Biochemist: The target is the Peptidase M15C domain-containing protein from Eubacteriales.

Target sequence: MEKEEFKPLFEVQKIPDNIYEKMIGNSIPDKDFVDKNSLDYLKITYYGFDNKPHIGDMVVSKEVSKEVIEIFKELYENKYPIEKISLIDNYGADDELSMSANNTSSFCYRVVDGSKVLSNHSKGLAIDINPLINPMVKNGDVSPRKGQDYIERNENVKGMITKGDACYNAFTKRGWTWGGEWSNLKDYQHFEK

Starting minibinder sequence: DLIAKYSLIARRIAARFYHQLRRALERGDREMAERLTRRYIEKMELVIEAFLRDLEEEIRRRQ

Modelled complex:
Amino acid sequence: MEKEEFKPLFEVQKIPDNIYEKMIGNSIPDKDFVDKNSLDYLKITYYGFDNKPHIGDMVVSKEVSKEVIEIFKELYENKYPIEKISLIDNYGADDELSMSANNTSSFCYRVVDGSKVLSNHSKGLAIDINPLINPMVKNGDVSPRKGQDYIERNENVKGMITKGDACYNAFTKRGWTWGGEWSNLKDYQHFEK
Amino acid sequence: DLIAKYSLIARRIAARFYHQLRRALERGDREMAERLTRRYIEKMELVIEAFLRDLEEEIRRRQ
């Protein structure tokens, strides 16, 4: 059933106290690691895989919050399908659980575990779009593991990012880099600034 | 296969929890230690739910 009077919502807010409390122990491992005021909370309308509008939320760096709103407005205007947008905190801040649910998300501070590479998600400067449909592929390993069916880029697959599509263009014309064009690995879900 | 996947997820979550808990206890921050423990329980519930959902799907495929 269509709702023709639906009004899309695109808002930038300070992180509400109840949201911040949920982030502590999840995407914010320790209050001392993250400056709450360096981040913004976004309410975003998107077209779901069910071809209906939905309202989701995302936390990003304050540096990019207005720009990210404009990107998602453009995706909505183009009816670019996104399965869901919710905080990774709803998945216990676990990448595999969030990606396997095809959850579009941004901010998550990672506990350092010996990695030499800092995640741009820890700064709120990276966004993963439809991560099940757009897996990361490195040395034959696919993440999330169910993403094995989605390695081949095919413009006819719902929510699959291809070079030059509406999603690619919305991000890249604003200076974001797509991980699907990297040489040492392909991170098809990933855009970063 | 499913067991191996979810065992890895659970071990990762536990390792992060113990690291966070240790830091909170070293600072004497009992409120944070209690919050981290509640979050850990919530995360384990999410893992169990996801495991059962995938297991039910796998059983359905075999029928």
């Amino acid at each position: 059933m269509e709702k023709e009077e639906f009004k899309p919502l695109f808002e930038v807010q300070k992180i509400p106290d109840n949201i911040y409390e949920k982030m502590i122990g999840n995407s914010i491992p320790d209050k001392d690691f993250v400056d709450k005021n360096s981040l913004d909370y976004l309410k975003i309308t998107y077209y779901g895989f069910d071809n209906k509008p939905h309202i989701g939320d995302m936390v990003v760096s304050k540096e990019v919050s207005k720009e990210v709103i404009e990107i998602f407005k453009e995706l909505y205007e183009n009816k670019y399908p996104i399965e869901k947008i919710s905080l990774i905190d709803n998945y216990g801040a676990d990448d595999e659980l969030s990606m396997s649910a095809n959850n579009t998300s941004s901010f998550c501070y990672r506990v350092v575990d010996g990695s030499k590479v800092l995640s741009n998600h820890s700064k709120g400067l990276a966004i993963d779009i439809n991560p099940l449909i757009n897996p990361m592929v490195k040395n034959g390993d696919v993440s999330p593991r169910k993403g094995q069916d989605y390695i081949e880029r095919n413009e006819n697959v719902k929510g699959m990012i291809t070079k030059g599509d509406a999603c690619y263009n919305a991000f890249t014309k604003r200076g974001w880099t797509w991980g699907g064009e990297w040489s040492n690995l392909k991170d098809y879900q990933h855009f970063e600034k | 296969d499913l067991i191996a996947k979810y065992s890895l997820i659970a071990r990762r979550i536990a390792a992060r929890f113990y690291h966070q808990l240790r830091r909170a206890l070293e600072r004497g921050d009992r409120e944070m230690a209690e919050r981290l423990t509640r979050r850990y329980i919530e995360k384990m519930e999410l893992v169990i739910e996801a495991f059962l959902r995938d297991l039910e799907e796998e059983i359905r495929r075999r029928q």

Structural biologist: Every structure and binding effect we discuss is a computational prediction, not a measurement.

Biochemist: How does predicted affinity change with I to K at position 9 of the binder?

Structural biologist: Predicted affinity falls sharply. In the binder's first helix, I9 rests against the target's E96 and L97; with lysine, no reliable bound arrangement emerges. The spot probably needs a nonpolar side chain, despite the nearby acid. I9 stays.

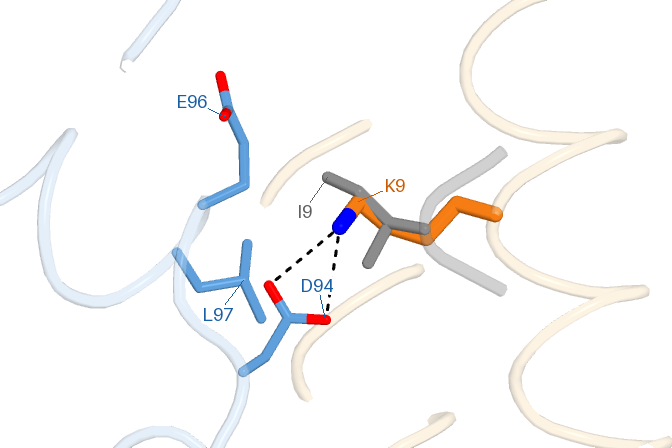
I to K at position 9, with the old side chain gray, the new one orange, and target residues D94, E96 and L97 blue. Each close-up shows one of several predicted models, with close polar atoms joined by dashes; some don't hold up in repeat predictions, and the text doesn't count them.

Biochemist: Does R to Q at position 39 make the binder stick better?

Structural biologist: Yes, predicted binding improves, and this becomes the working design. In the second helix, R39 hydrogen-bonds to the backbone of target E21 and I24. Glutamine keeps the I24 bond and settles against target G25. Elsewhere, binder I13 meets target D94, and binder Q20 and R35 gain bonds to the target backbone at G25 and E21 respectively, while binder K5 eases off target E96. The shorter side chain may let both helices seat better.

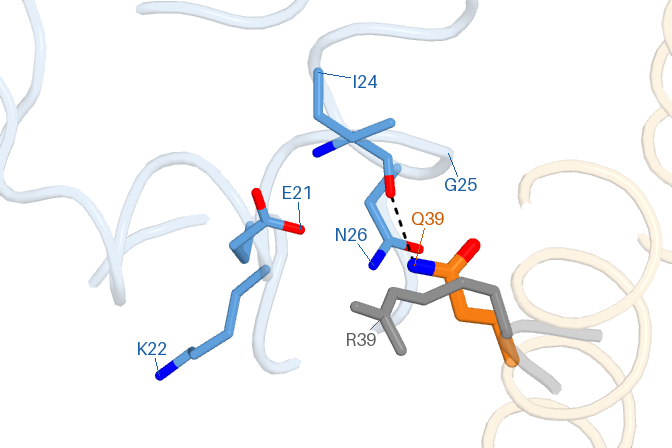
R to Q at position 39, beside target E21, K22, I24, G25 and N26.

Biochemist: After K to T at position 43, is binding more or less avid?

Structural biologist: Less avid, by prediction, so lysine stays. From the second helix, K43 hydrogen-bonds to target N26 and the G25 backbone, and lies against G92. Threonine only grazes N26 and G92, probably for lack of reach. New contacts elsewhere, including a bond from binder R16 to the target's G92 backbone, do not compensate.

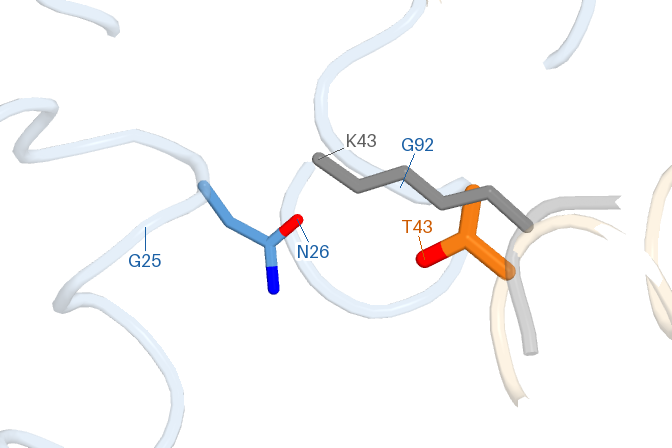
K to T at position 43, beside target G25, N26 and G92.

Biochemist: Does the variant with Q to F at position 20 hold on more tightly?

Structural biologist: Seemingly not; its predicted grip stays similar. Q20, in the first helix, hydrogen-bonds to the target backbone at G25 and P29. Phenylalanine instead nestles against target P29, F33 and V111, so nonpolar contact may roughly repay the lost bonds. The working design keeps glutamine.

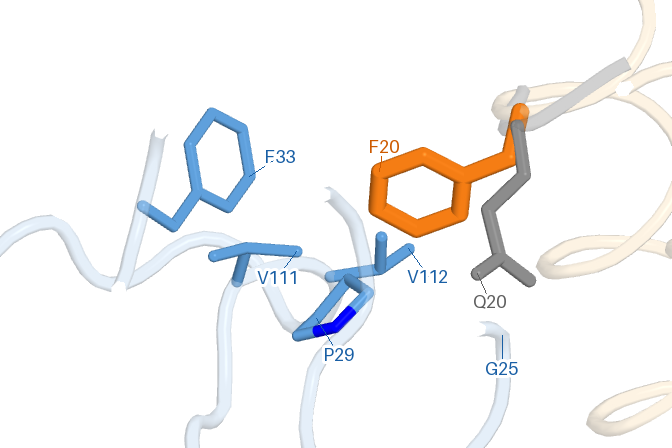
Q to F at position 20, beside target G25, P29, F33, V111 and V112.

Biochemist: What happens to predicted affinity with R to Q at position 16?

Structural biologist: Predicted affinity drops steeply. This first-helix arginine sits near the target's R110, another positive charge, while glutamine finds no lasting partner. Removing a repulsion would ordinarily help, so these contacts do not explain the loss. R16 remains.

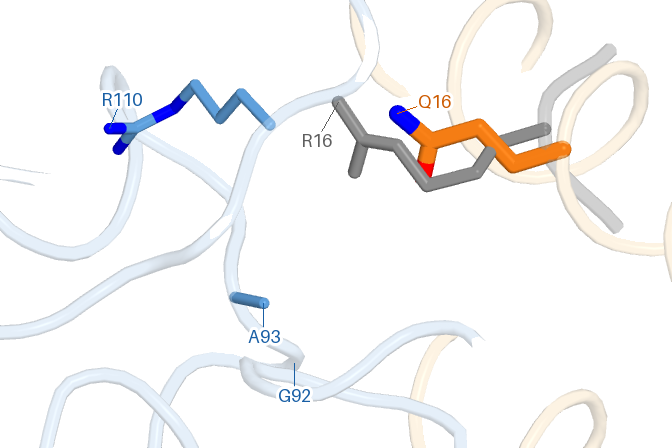
R to Q at position 16, beside target G92, A93 and R110.

Biochemist: Would Q to Y at position 39 help the binder stick?

Structural biologist: No, it makes predicted binding much worse. Glutamine bonds to the target's I24 backbone and fits against G25, whereas the tyrosine variant cannot be placed with confidence. A bulky, rigid ring may not suit such a close approach to the backbone. Q39 stays.

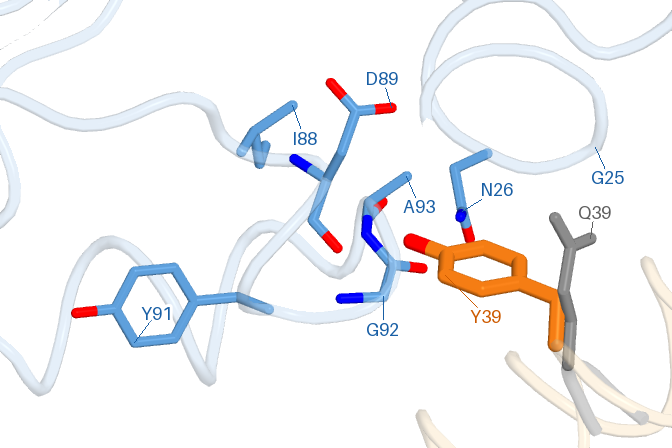
Q to Y at position 39, laid onto the earlier design's pose, near target G25, N26, D89, Y91 and G92.

Biochemist: With L to R at position 46, does it bind more or less avidly?

Structural biologist: Far less avidly, the prediction suggests. L46, in the second helix, leans on the target's Y91. Arginine loses that contact and merely brushes target D89, N90 and G92. A charged tip seems a poor substitute for leucine's nonpolar surface, and leucine is kept.

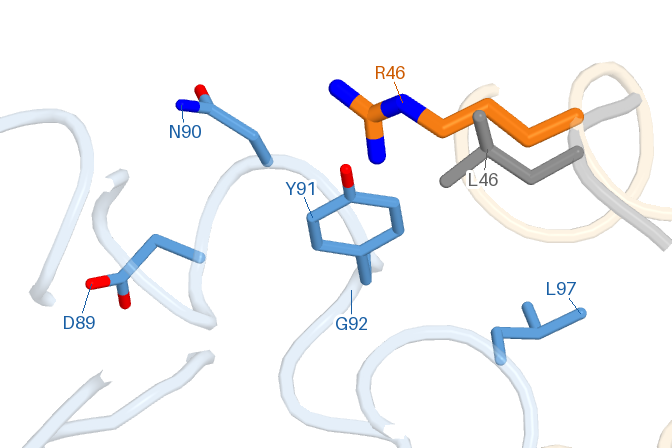
L to R at position 46, beside target D89, N90, Y91, G92 and L97.

Biochemist: Does I to E at position 9 give a tighter hold?

Structural biologist: Apparently not; the modelled grip loosens greatly. Isoleucine's contact with target E96 and L97 gives way to an uncertain placement of the binder. Repulsion from E96 could contribute, but lysine fares badly too, so lost nonpolar packing is the likelier common cause. The edit is dropped.

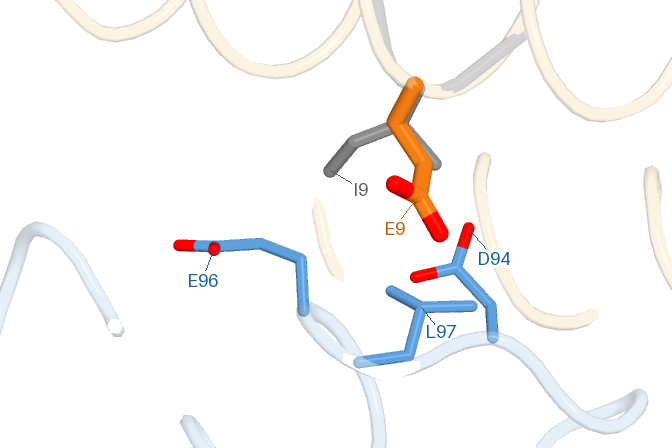
I to E at position 9, laid onto the earlier design's pose, near target D94, E96 and L97.

Biochemist: Describe the change in predicted affinity from Q to S at position 39.

Structural biologist: Predicted affinity falls a long way, so glutamine stays. With serine there is no dependable complex, and it is probably too short to replace glutamine at target I24 and G25. Together with arginine and tyrosine, this suggests the position needs a hydrogen-bond donor with both reach and flexibility.

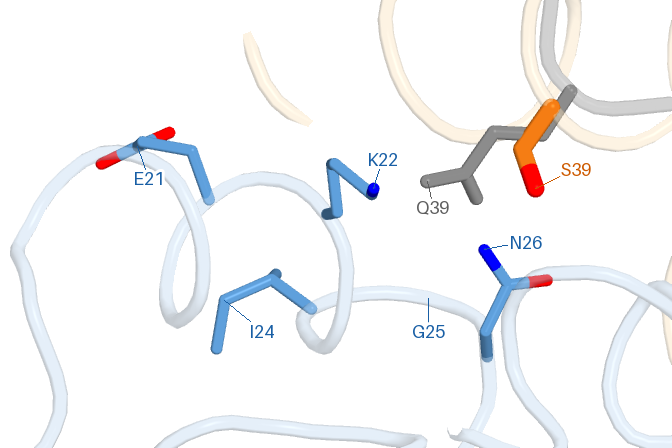
Q to S at position 39, laid onto the earlier design's pose, near target E21, K22, I24, G25 and N26.

Biochemist: In your view, does K to L at position 43 make it stick better?

Structural biologist: No, computed binding is far worse, and the binder's position becomes uncertain. Leucine's side chain cannot make lysine's hydrogen bonds to target G25 and N26. Since threonine also loses ground, length and a polar tip both appear to matter. K43 is retained.

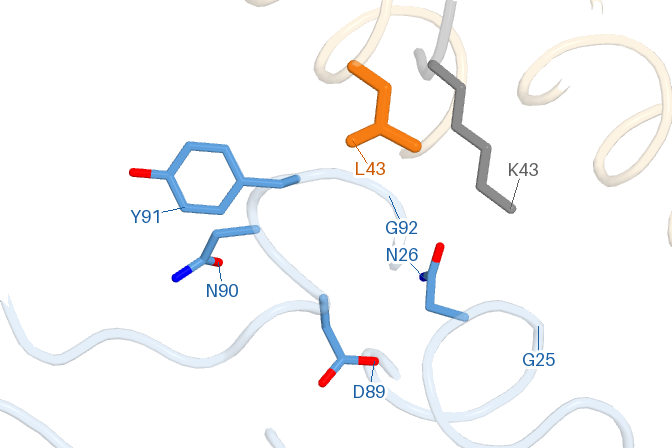
K to L at position 43, beside target G25, N26, D89, N90, Y91 and G92.

Biochemist: After R to L at position 23, does the binder engage more or less avidly?

Structural biologist: Less avidly, as modelled. R23, in the first helix, forms a salt bridge with target D30 and lies against F33. Leucine maintains neither contact, presumably because it lacks both the charge and the length. Arginine stays.

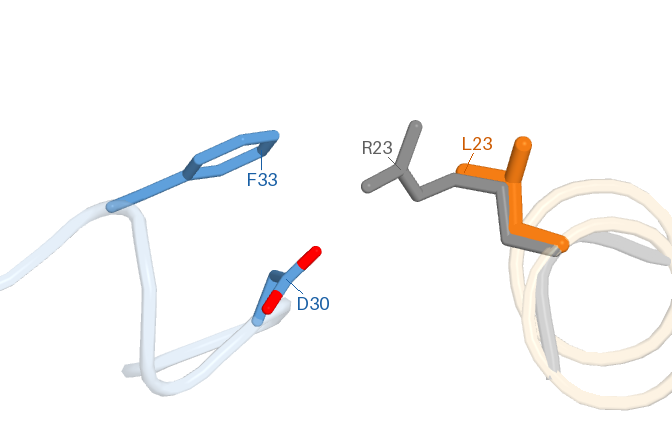
R to L at position 23, beside target D30 and F33.

Biochemist: Does the variant with L to D at position 46 grip more tightly?

Structural biologist: Seemingly not; its predicted hold is much weaker. Where leucine meets target Y91, aspartate puts a short, charged group, and no trustworthy binding arrangement results. Shielding that charge from water is probably costly. The working design is unchanged.

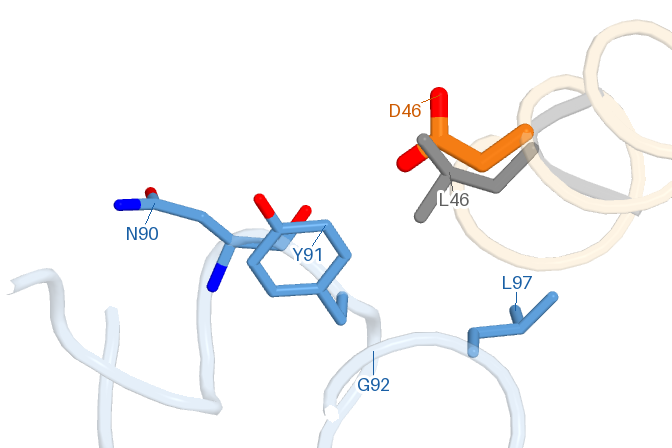
L to D at position 46, laid onto the earlier design's pose, near target N90, Y91, G92 and L97.

Biochemist: How does predicted affinity respond to L to A at position 46?

Structural biologist: Predicted affinity falls heavily. Alanine gives up the contact with target Y91 and makes no steady replacement. Being nonpolar is apparently not enough: the side chain also seems to need the bulk to span the gap. L46 stays.

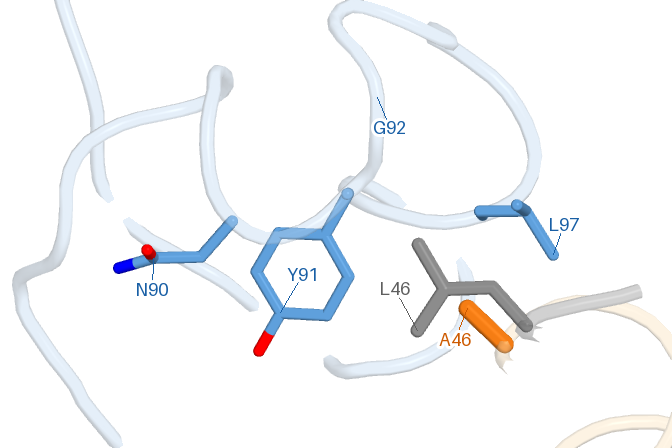
L to A at position 46, beside target N90, Y91, G92 and L97.

Biochemist: Does K to N at position 5 make the binder stick better?

Structural biologist: Yes, it improves predicted binding. Early in the first helix, K5 only skims target E96, S100, R145 and K146, whereas asparagine sits against R145. Removing a positive charge near two basic target residues plausibly helps. N5 joins Q39 in the working design.

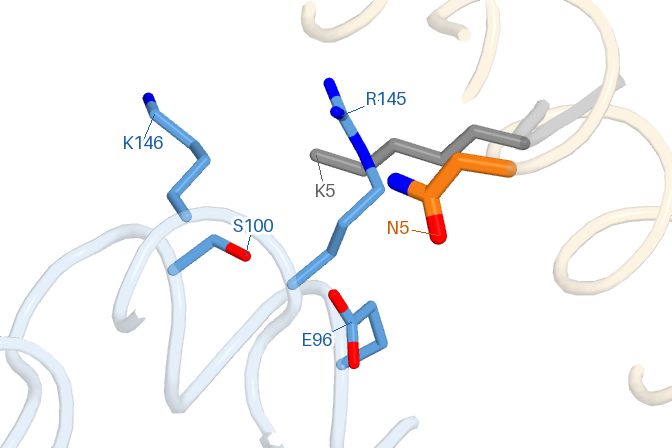
K to N at position 5, beside target E96, S100, R145 and K146.

Biochemist: On that background, is binding more or less avid after I to E at position 9?

Structural biologist: Much less avid, according to the prediction. Isoleucine still rests on target E96 and L97, and glutamate again leaves the binder without a convincing placement. The apparent need for nonpolar contact persists with N5 present, so I9 is kept.

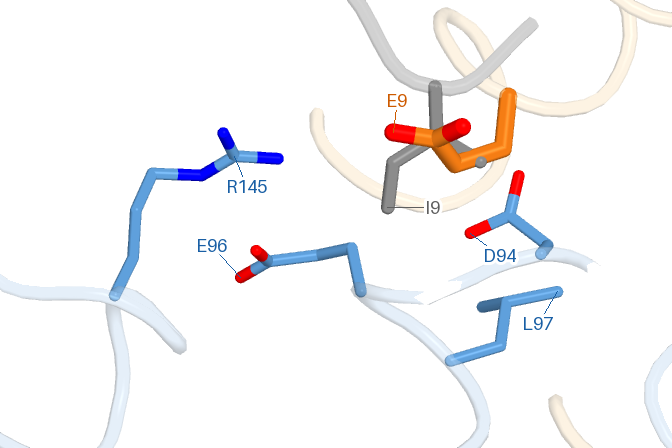
I to E at position 9, beside target D94, E96, L97 and R145.

Biochemist: Does the variant with L to N at position 36 hold the target more tightly?

Structural biologist: Seemingly not; its computed grip weakens greatly, and leucine stays. L36, in the second helix, hardly reaches target G25, and asparagine has no stable target contact. Yet binder I13 and M32 lose their packing against target D94 and I24 respectively, and binder Q20 loses its bond to the target's P29 backbone. Leucine may therefore help hold the helices in position.

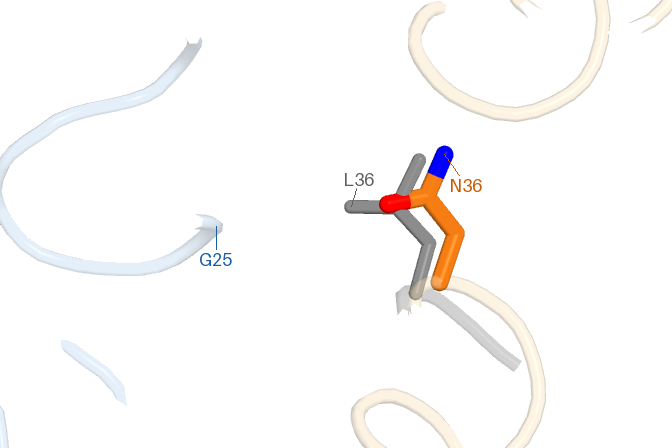
L to N at position 36, beside target G25.

Biochemist: Which design comes out best overall?

Structural biologist: The one combining R to Q at position 39 with K to N at position 5. It is predicted to bind far better than the start, with a confidently modelled interface.

Final sequence: DLIANYSLIARRIAARFYHQLRRALERGDREMAERLTRQYIEKMELVIEAFLRDLEEEIRRRQ

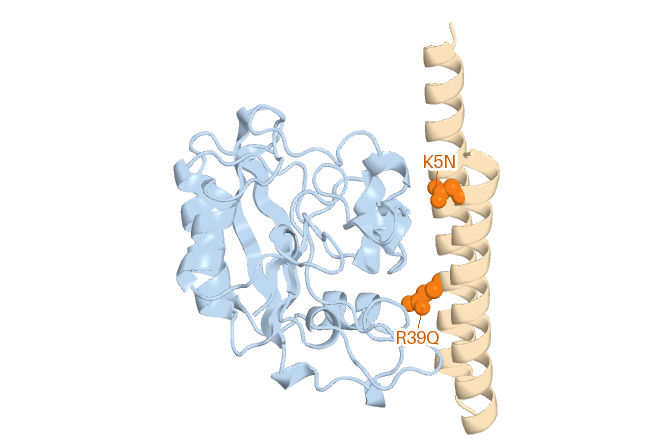
The whole final complex, with the target pale blue, the binder pale orange, and the changed side chains N5 and Q39 as orange spheres.

Biochemist: What does this target want from a binder?

Structural biologist: The predictions favor sizeable nonpolar side chains at binder position 9, against target E96 and L97, and position 46, against target Y91. Along the target's loop from I24 to N26, they favor flexible hydrogen-bond donors, namely binder Q39 and K43. Position 20 accepts glutamine or phenylalanine.

Charge preferences appear local. Binder R23 suits target D30, while neutral N5 does better than lysine near target R145. The final model also pairs binder R12, R27, R35 and D54 with target D94, D30/D32, E21 and K146 respectively, though no edit tests those salt bridges.

The predictions also favor keeping binder L36, despite its faint contact, and R16, which bonds to the target's A93 backbone in the final model. They argue against charge at positions 9 and 46, a bulky ring at 39, leucine at 23 or 43, and small side chains at 39, 43 or 46.